Scientist: The target is a peroxiredoxin from Sphaerotilaceae, and the binder is a nanobody, numbered sequentially along its chain.

Target: MKTGPRISLGRRRAAAWTCALPWVLGVRRVQAAPTVIGQSVPWPTIRLLDGRTVVAEQLRGRALVVTFFATDCGYCQRHNQRLDRLARTSGALPLTVLGAALDRDVVPVEAYLARQGYTFPVTMDAAPLRAVLTARRSYPLTCVIDRQGVLREVIPGEMAEDDVMGLAKWATT

Starting design: QVQLVESGGGLVQAGGSLRLSCAASGFDLGFQDVYWYRQAPGKEREWVAAIFSLGGLTEYADSVKGRFTISRDNAKNTVYLQMNSLKPEDTAVYYCYVRDAKSYWGQGTQVTVSA

Predicted starting complex, target first:
């Protein structure tokens, strides 16, 4: 009766060592998969251009409308004007409009925002936000997170005014 | 009082490496988005790299991607720019920048890359 472990394997370990380079990957960061519609968003800590920091607990019970935009995008400018109107008219509702600038250079964004006068807060943390919210790279892009922190909509393209103003429904659901 | 101070610049041959530092006083860089810019003589200031407060995510200008690495050491309240495989085109004054209700620029550190 043979009972000892058959894996006495200096030669096989040596062969495995010789062949045990299954891949040599260049070290690359693997981005996390974005949130699926209907799932809770793992909200990142983000920094606003006005100096405030937003953490997940501050967003509890509020609907979030996130607009991804670039400063050289005319469609984004029209879309954000409508979102600014939503923000101005929904101040009593538990709804927050948040702008996420896709521009990598912050200095021209600051000048652009001074010209536009949007009342909603803006962050340069668009890349971290996009990593958790969507695989889409187009802009303008609108993401809606409900009051329970669940991703409900990912809307590419410029939205018509009635559709933008209708986003207020998420403050009451 | 907020202050940013760059250091680590110098003269280096093409293909060489330098590490720049941006040390802060008056606020905690661990909660800031920190940017590196550079300006070559006669050129406009250009964005080079950013490190975001969230999880240390980073972005790079296409001209430096793969050669430069931005990083943060919160214990020293300092952000670094590791510059490898330097080219003469990288010659510039390098600045760090933070937006925290106001705009804060460092005074800059010169990097000169000889052929």

How does the nanobody sit?

Colleague: Every structure and outcome here is computed, and none is an assay measurement. The binder's framework Tyr37 and Trp47 lie against the target's Arg104–Asp105 loop, while its Tyr35, Tyr97 and Trp105 cover the helical Val106 and Val107. In CDR3, Arg99 forms a salt bridge with target Glu110, and Asp100 with target Arg47. CDR2 rests around target Pro128. Each mutant is compared with the best design so far, the reference.

Scientist: What does D33E in CDR1 do?

Colleague: It is predicted to bind far worse. Binder Asp33 sits near the like-charged target Asp125. Glutamate keeps that charge on a longer arm, which may worsen repulsion or crowding, but the mutant has no reliable pose to show this.

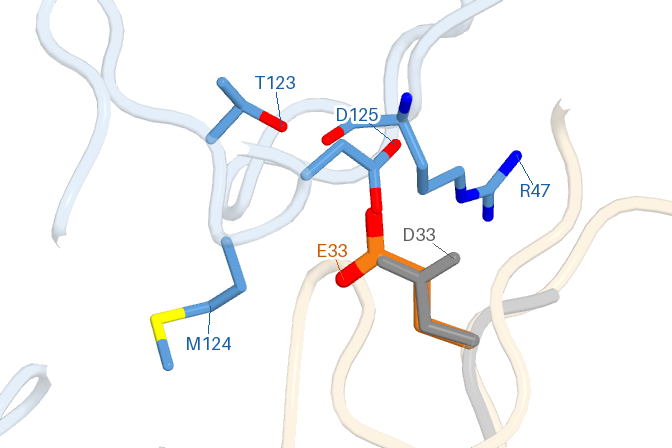
D33E overlaid on the reference pose near target Arg47 and Asp125, with the old side chain gray, the new one orange and target residues blue. These views use one predicted model apiece and draw its polar contacts as dashes; some don't hold up in repeat predictions, and the text doesn't count them.

Scientist: And Y97V, in CDR3?

Colleague: That is a much poorer predicted binder. Tyr97 lies against target Val106 and hydrogen-bonds to target Glu110. Valine has neither the reach nor the hydroxyl, which plausibly explains why the mutant cannot be placed with confidence.

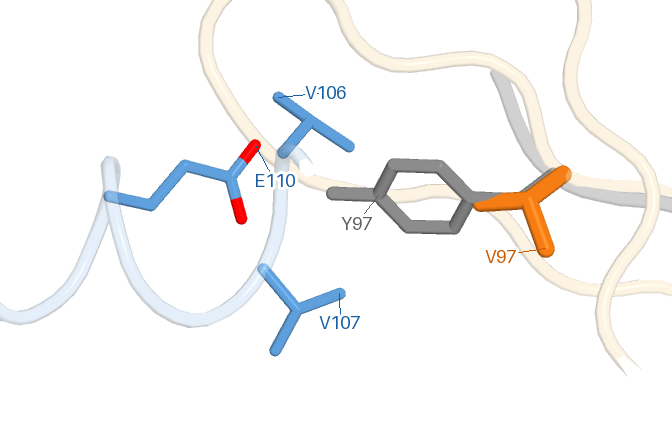
Y97V overlaid on the reference pose beside target Val106, Val107 and Glu110.

Scientist: How about D100Y, further along that loop?

Colleague: Predicted binding falls sharply, and the pose becomes uncertain. A neutral tyrosine cannot replace Asp100's salt bridge to target Arg47, so the missing charge is a likely cause.

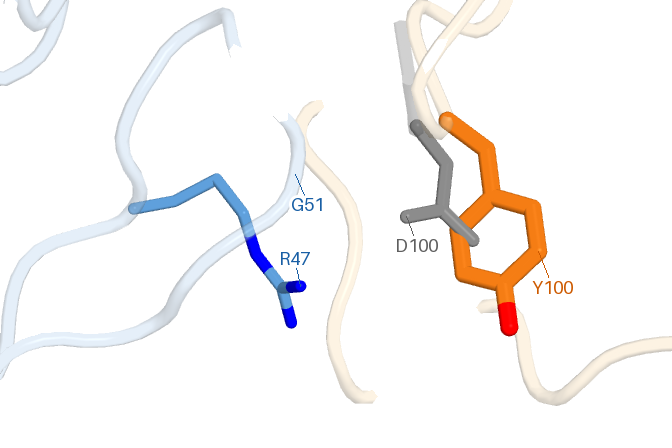
D100Y with target Arg47 and Gly51.

Scientist: What if L54K in CDR2 comes with A101P in CDR3?

Colleague: The pair is predicted to bind much worse, with no dependable pose. Leu54 nestles against target Pro44 and Pro128, while Ala101 only grazes the target's Leu49–Gly51 stretch. Lysine brings charge to a nonpolar contact and proline restricts the backbone, so either could be responsible.

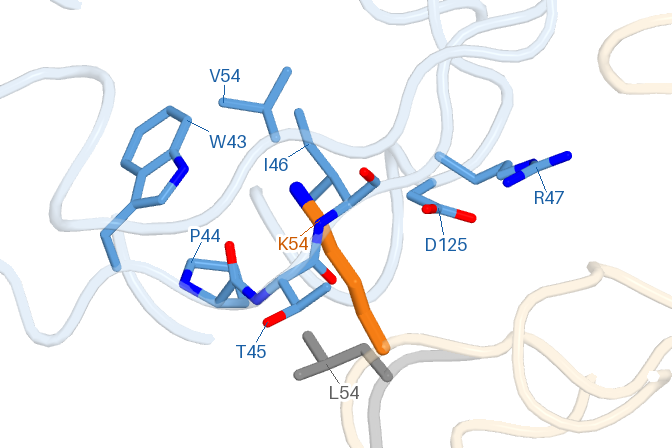
L54K overlaid on the reference pose near target Pro44, Thr45, Arg47 and Asp125.

Scientist: Take D33K with Y35N, both in CDR1.

Colleague: This is a far poorer predicted binder. Lysine could in principle attract target Asp125, but no trustworthy pose emerges to show it. Asparagine also removes the ring that Tyr35 sets against target Val106, and the two effects cannot be separated.

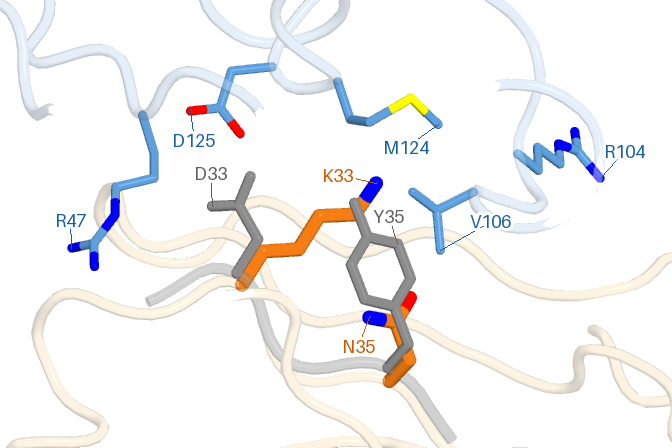
D33K and Y35N with target Arg47, Val106 and Asp125.

Scientist: What happens with D100W?

Colleague: It is predicted to bind far worse, and its placement is unresolved. Like tyrosine, tryptophan trades the carboxylate facing target Arg47 for a bulky ring. Together they suggest that this spot favors a small, negative side chain.

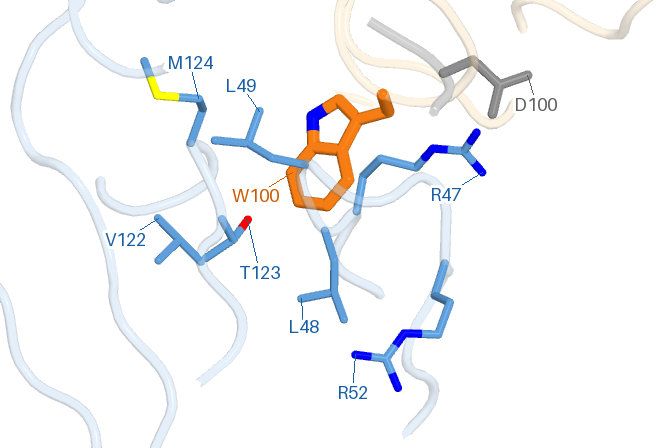
D100W overlaid on the reference pose near target Arg47, Leu48 and Leu49.

Scientist: And Y35D alone?

Colleague: It makes a much poorer predicted binder, without a convincing pose. Target Val106 offers a nonpolar surface that suits the tyrosine ring. A short, charged aspartate would probably cover it poorly and be costly to bury.

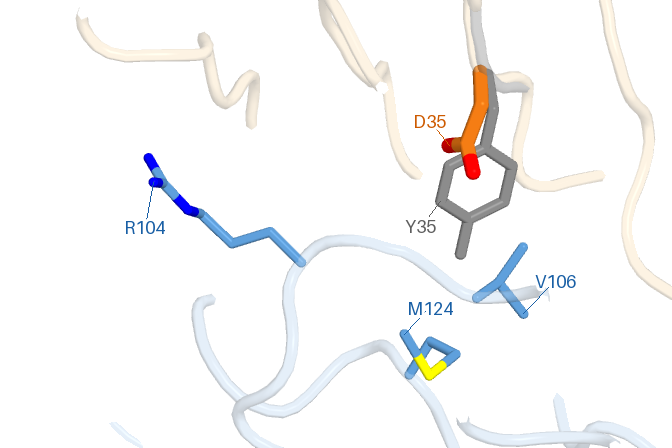
Y35D overlaid on the reference pose beside target Arg104, Val106 and Met124.

Scientist: What about F31L in CDR1 with L57Y in CDR2?

Colleague: This mutant is predicted to bind better and becomes the reference. Binder residue 31 only brushes target Arg47, before and after. Where Leu57 touched target Pro128, the broader Tyr57 also covers Ala127. That extra packing on the helix may help, though neither mutation is isolated.

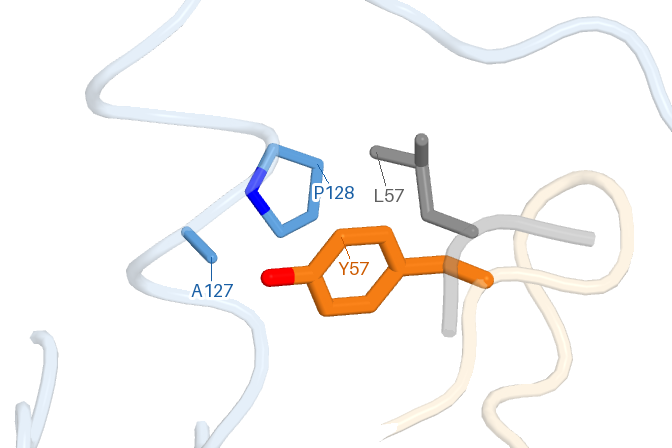
L57Y against target Ala127 and Pro128.

Scientist: On that background, what do G30R and L54E give?

Colleague: A better predicted binder, so both carry forward. The binder's CDR1 position 30 has no stable target contact as glycine or arginine. Glu54 keeps leucine's packing on target Pro44 and Pro128, hydrogen-bonds to the backbone of target Thr45, and gains a salt bridge to target Arg29. Those polar contacts are a plausible explanation, but Arg30 could contribute indirectly.

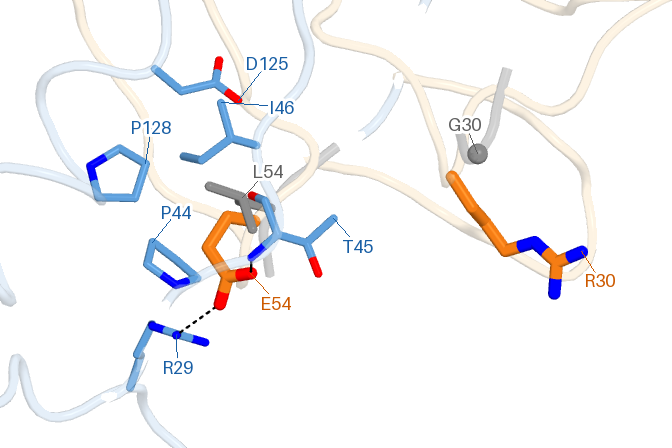
L54E and G30R with target Arg29, Pro44, Thr45 and Pro128.

Scientist: How does F52M in CDR2 fare with A101Y?

Colleague: The combination is predicted to bind far worse and has no well-defined pose. Phe52 rests on target Met124 and Asp125, and flexible methionine may not reproduce its flat face. Tyrosine might also crowd the target's Leu49–Gly51 stretch, which Ala101 just skims.

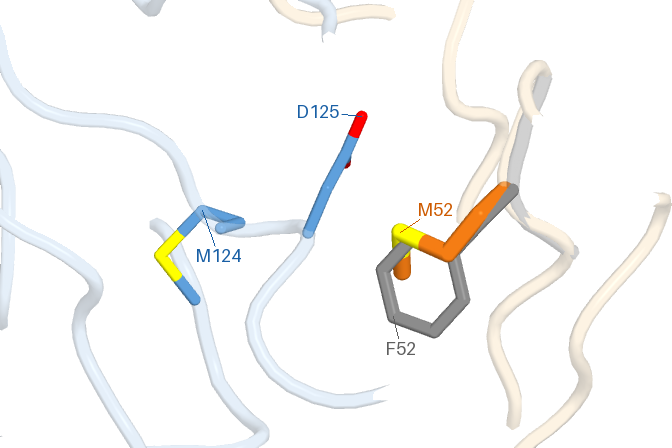
F52M overlaid on the reference pose beside target Met124 and Asp125.

Scientist: Suppose CDR1 gets Q32L and D33N.

Colleague: Predicted binding is about unchanged, and the reference stays. Leu32 gives up glutamine's hydrogen bond to target Arg47, while Asn33 replaces the like-charge encounter with target Asp125 by a hydrogen bond. Elsewhere, binder Ser103 gains a hydrogen bond to target Glu110, and Glu54 loses its own to the backbone of target Thr45. The gains and losses may cancel.

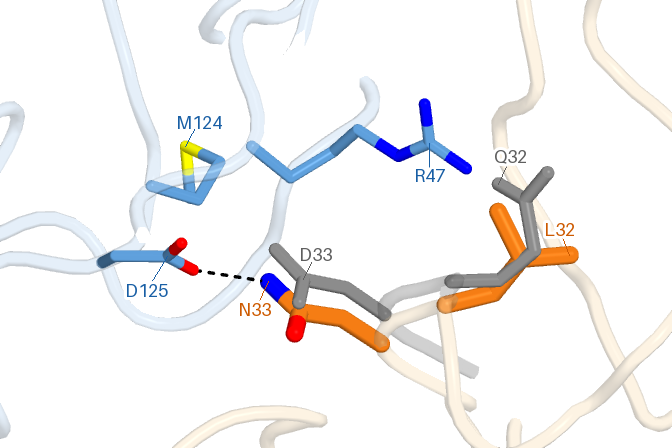
D33N and Q32L with target Arg47, Met124 and Asp125.

Scientist: What comes of S53Y and G55D in CDR2?

Colleague: They give a far poorer predicted binder. Ser53 hardly meets the target, whereas Tyr53 presses on target Thr45, Ile46, Arg47 and Thr53. However, the pose shifts, Asp55 loses glycine's backbone hydrogen bond to target Arg29, and binder Arg99 stops packing on target Leu49. The added bulk may displace the binder, or the loop may need its glycine.

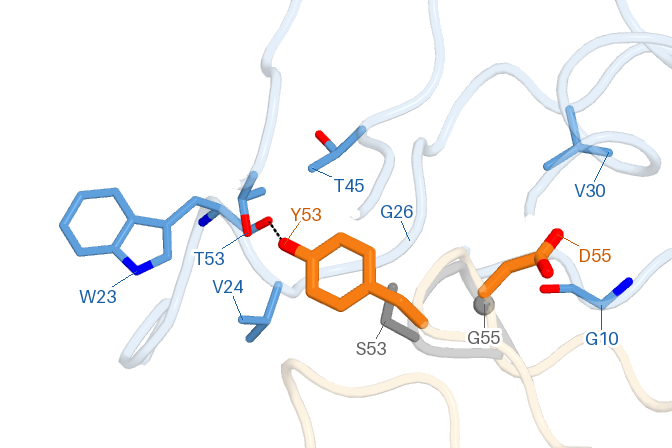
S53Y and G55D, with the old binder overlaid on the new pose, near target Trp23, Val30, Thr45 and Thr53.

Scientist: And Y35L?

Colleague: It is predicted to bind much worse, with no secure placement. Leucine is nonpolar, yet it fares badly here, as aspartate does. I infer that the contact with target Val106 depends on tyrosine's size and shape, beyond mere hydrophobicity.

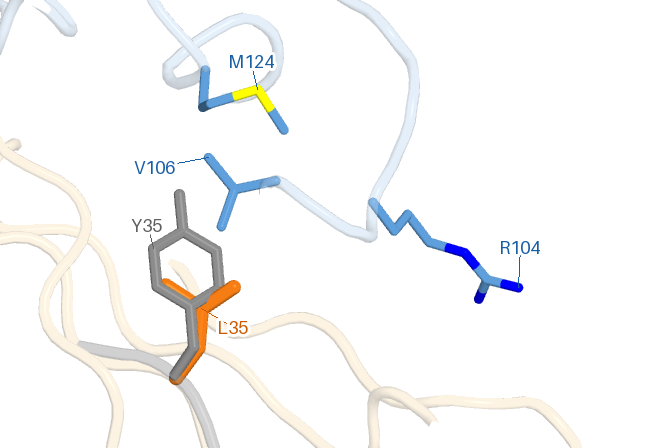
Y35L overlaid on the reference pose beside target Arg104, Val106 and Met124.

Scientist: What about F52S with Y57H?

Colleague: Predicted binding drops steeply, leaving no credible pose. Serine removes the ring lying on target Met124 and Asp125. Histidine shrinks Tyr57, which in this reference spans target Arg29, Gln31, Ala127, Pro128 and Ala131. Either loss of surface could matter.

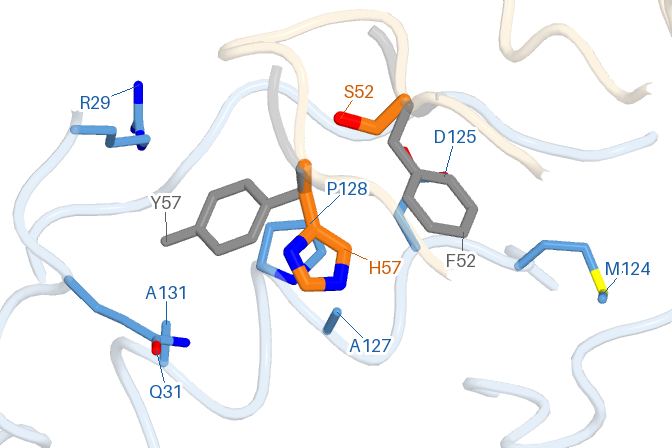
Y57H and F52S overlaid on the reference pose near target Met124, Asp125, Ala127 and Pro128.

Scientist: How do L31D and E54I compare with the reference?

Colleague: They make a poorer predicted binder. Binder Asp31 gains a backbone hydrogen bond to target Arg47, and Ile54 packs against target Thr45, Ile46, Asp125 and Pro128. But Glu54's salt bridge and hydrogen bond disappear, as does packing by Tyr57 on target Ala131 and by Arg99 on target Leu49. The new contacts apparently do not compensate, though the blame cannot be assigned to one mutation.

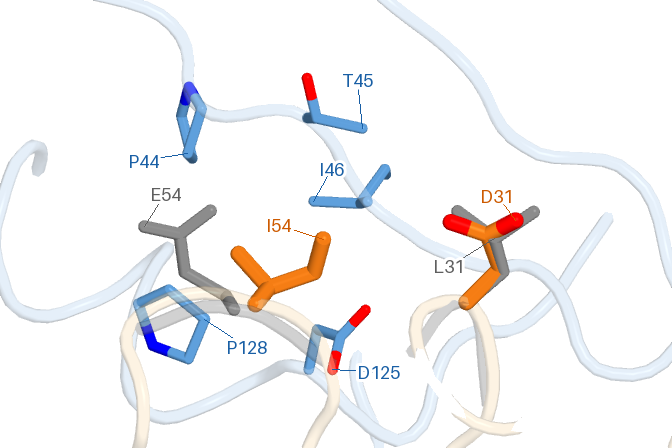
E54I and L31D, with the old binder overlaid on the new pose, near target Thr45, Ile46, Asp125 and Pro128.

Scientist: What does Q32L do by itself?

Colleague: It is predicted to bind worse. Leucine leans on target Arg47 but cannot hydrogen-bond to it as glutamine does. That suggests the bond is useful, and that D33N offsets its loss in the double mutant.

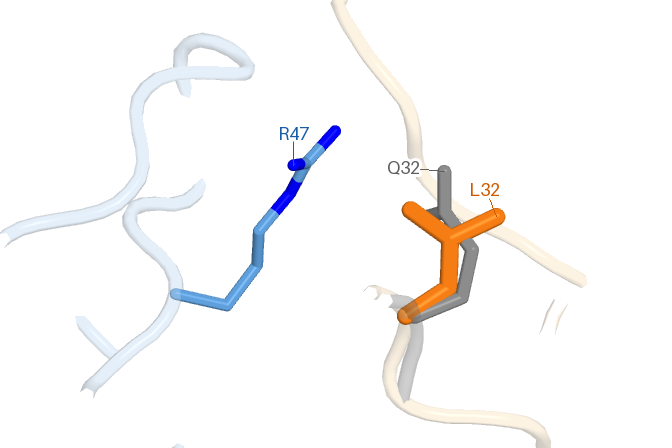
Q32L beside target Arg47, with the old binder overlaid on the new pose.

Scientist: And Y57R?

Colleague: This is a better predicted binder and takes over as the reference. Arg57 gives up tyrosine's contacts with target Arg29, Gln31 and Ala131, but still lies along Ala127 and Pro128. Its tip forms a salt bridge with target Asp125 and a hydrogen bond to the backbone of target Met124. Binder Tyr37 also gains a hydrogen bond to target Val107's backbone. Pairing with the acid seems to outweigh the losses, which include Glu54's contact with target Pro44 and its bond to target Thr45.

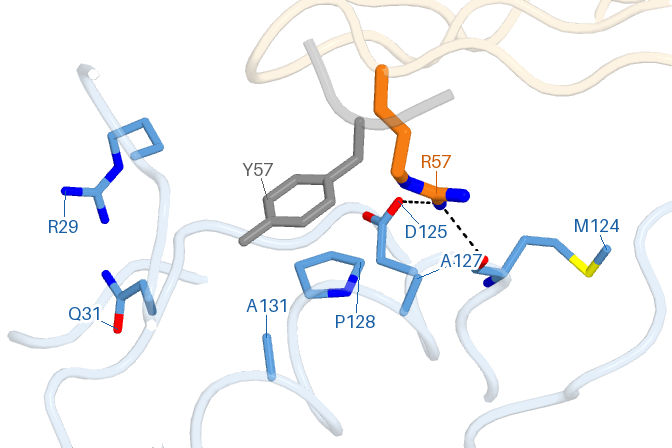
Y57R with target Met124, Asp125, Ala127 and Pro128.

Scientist: What does D33N do alone on this reference?

Colleague: It is predicted to bind far worse, and no reliable pose remains. The contacts don't explain this, since removing a like charge near target Asp125 should be favorable. The mutation is tolerated alongside Leu32 and Tyr57, so its effect probably depends on its neighbors.

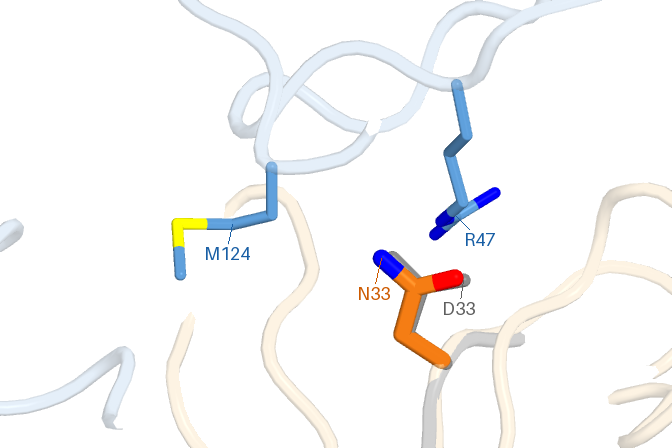
D33N overlaid on the reference pose near target Arg47 and Met124.

Scientist: Which design is best overall?

Colleague: The Y57R mutant, which differs from the start by G30R, F31L, L54E and L57R. It is predicted to bind far better than the starting design, with moderate confidence in the modelled interface.

Final design: QVQLVESGGGLVQAGGSLRLSCAASGFDLRLQDVYWYRQAPGKEREWVAAIFSEGGRTEYADSVKGRFTISRDNAKNTVYLQMNSLKPEDTAVYYCYVRDAKSYWGQGTQVTVSA

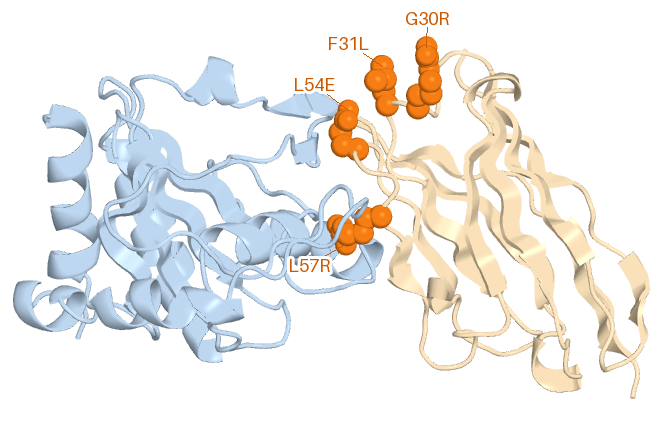
The whole final complex, with the target pale blue, the binder pale orange and side chains that differ from the start as orange spheres.

Scientist: So what does this target want from a binder?

Colleague: The predictions favor tyrosines at binder positions 35 and 97 over target Val106, with Tyr97 also hydrogen-bonding to target Glu110. They favor polar partners for target Arg47, namely Gln32 and the negatively charged Asp100. At binder position 57, arginine does best among the residues tried, combining packing on the target's Ala127–Pro128 helix with a salt bridge to its Asp125.

The binder's Tyr37, Trp47, Asp62, Arg99 and Trp105 also carry the interface around target residues 104 to 110, though none is varied. Support for binder Glu54 and Phe52 comes only from paired mutations, and Glu54's salt bridge is absent from the final model.

The predictions argue against smaller side chains at binder positions 35 and 97, aromatic rings at 100, and probably bulk at 53 or the loss of Gly55. They also favor keeping binder Asp33, even beside a like charge, since neither single replacement tried there is tolerated.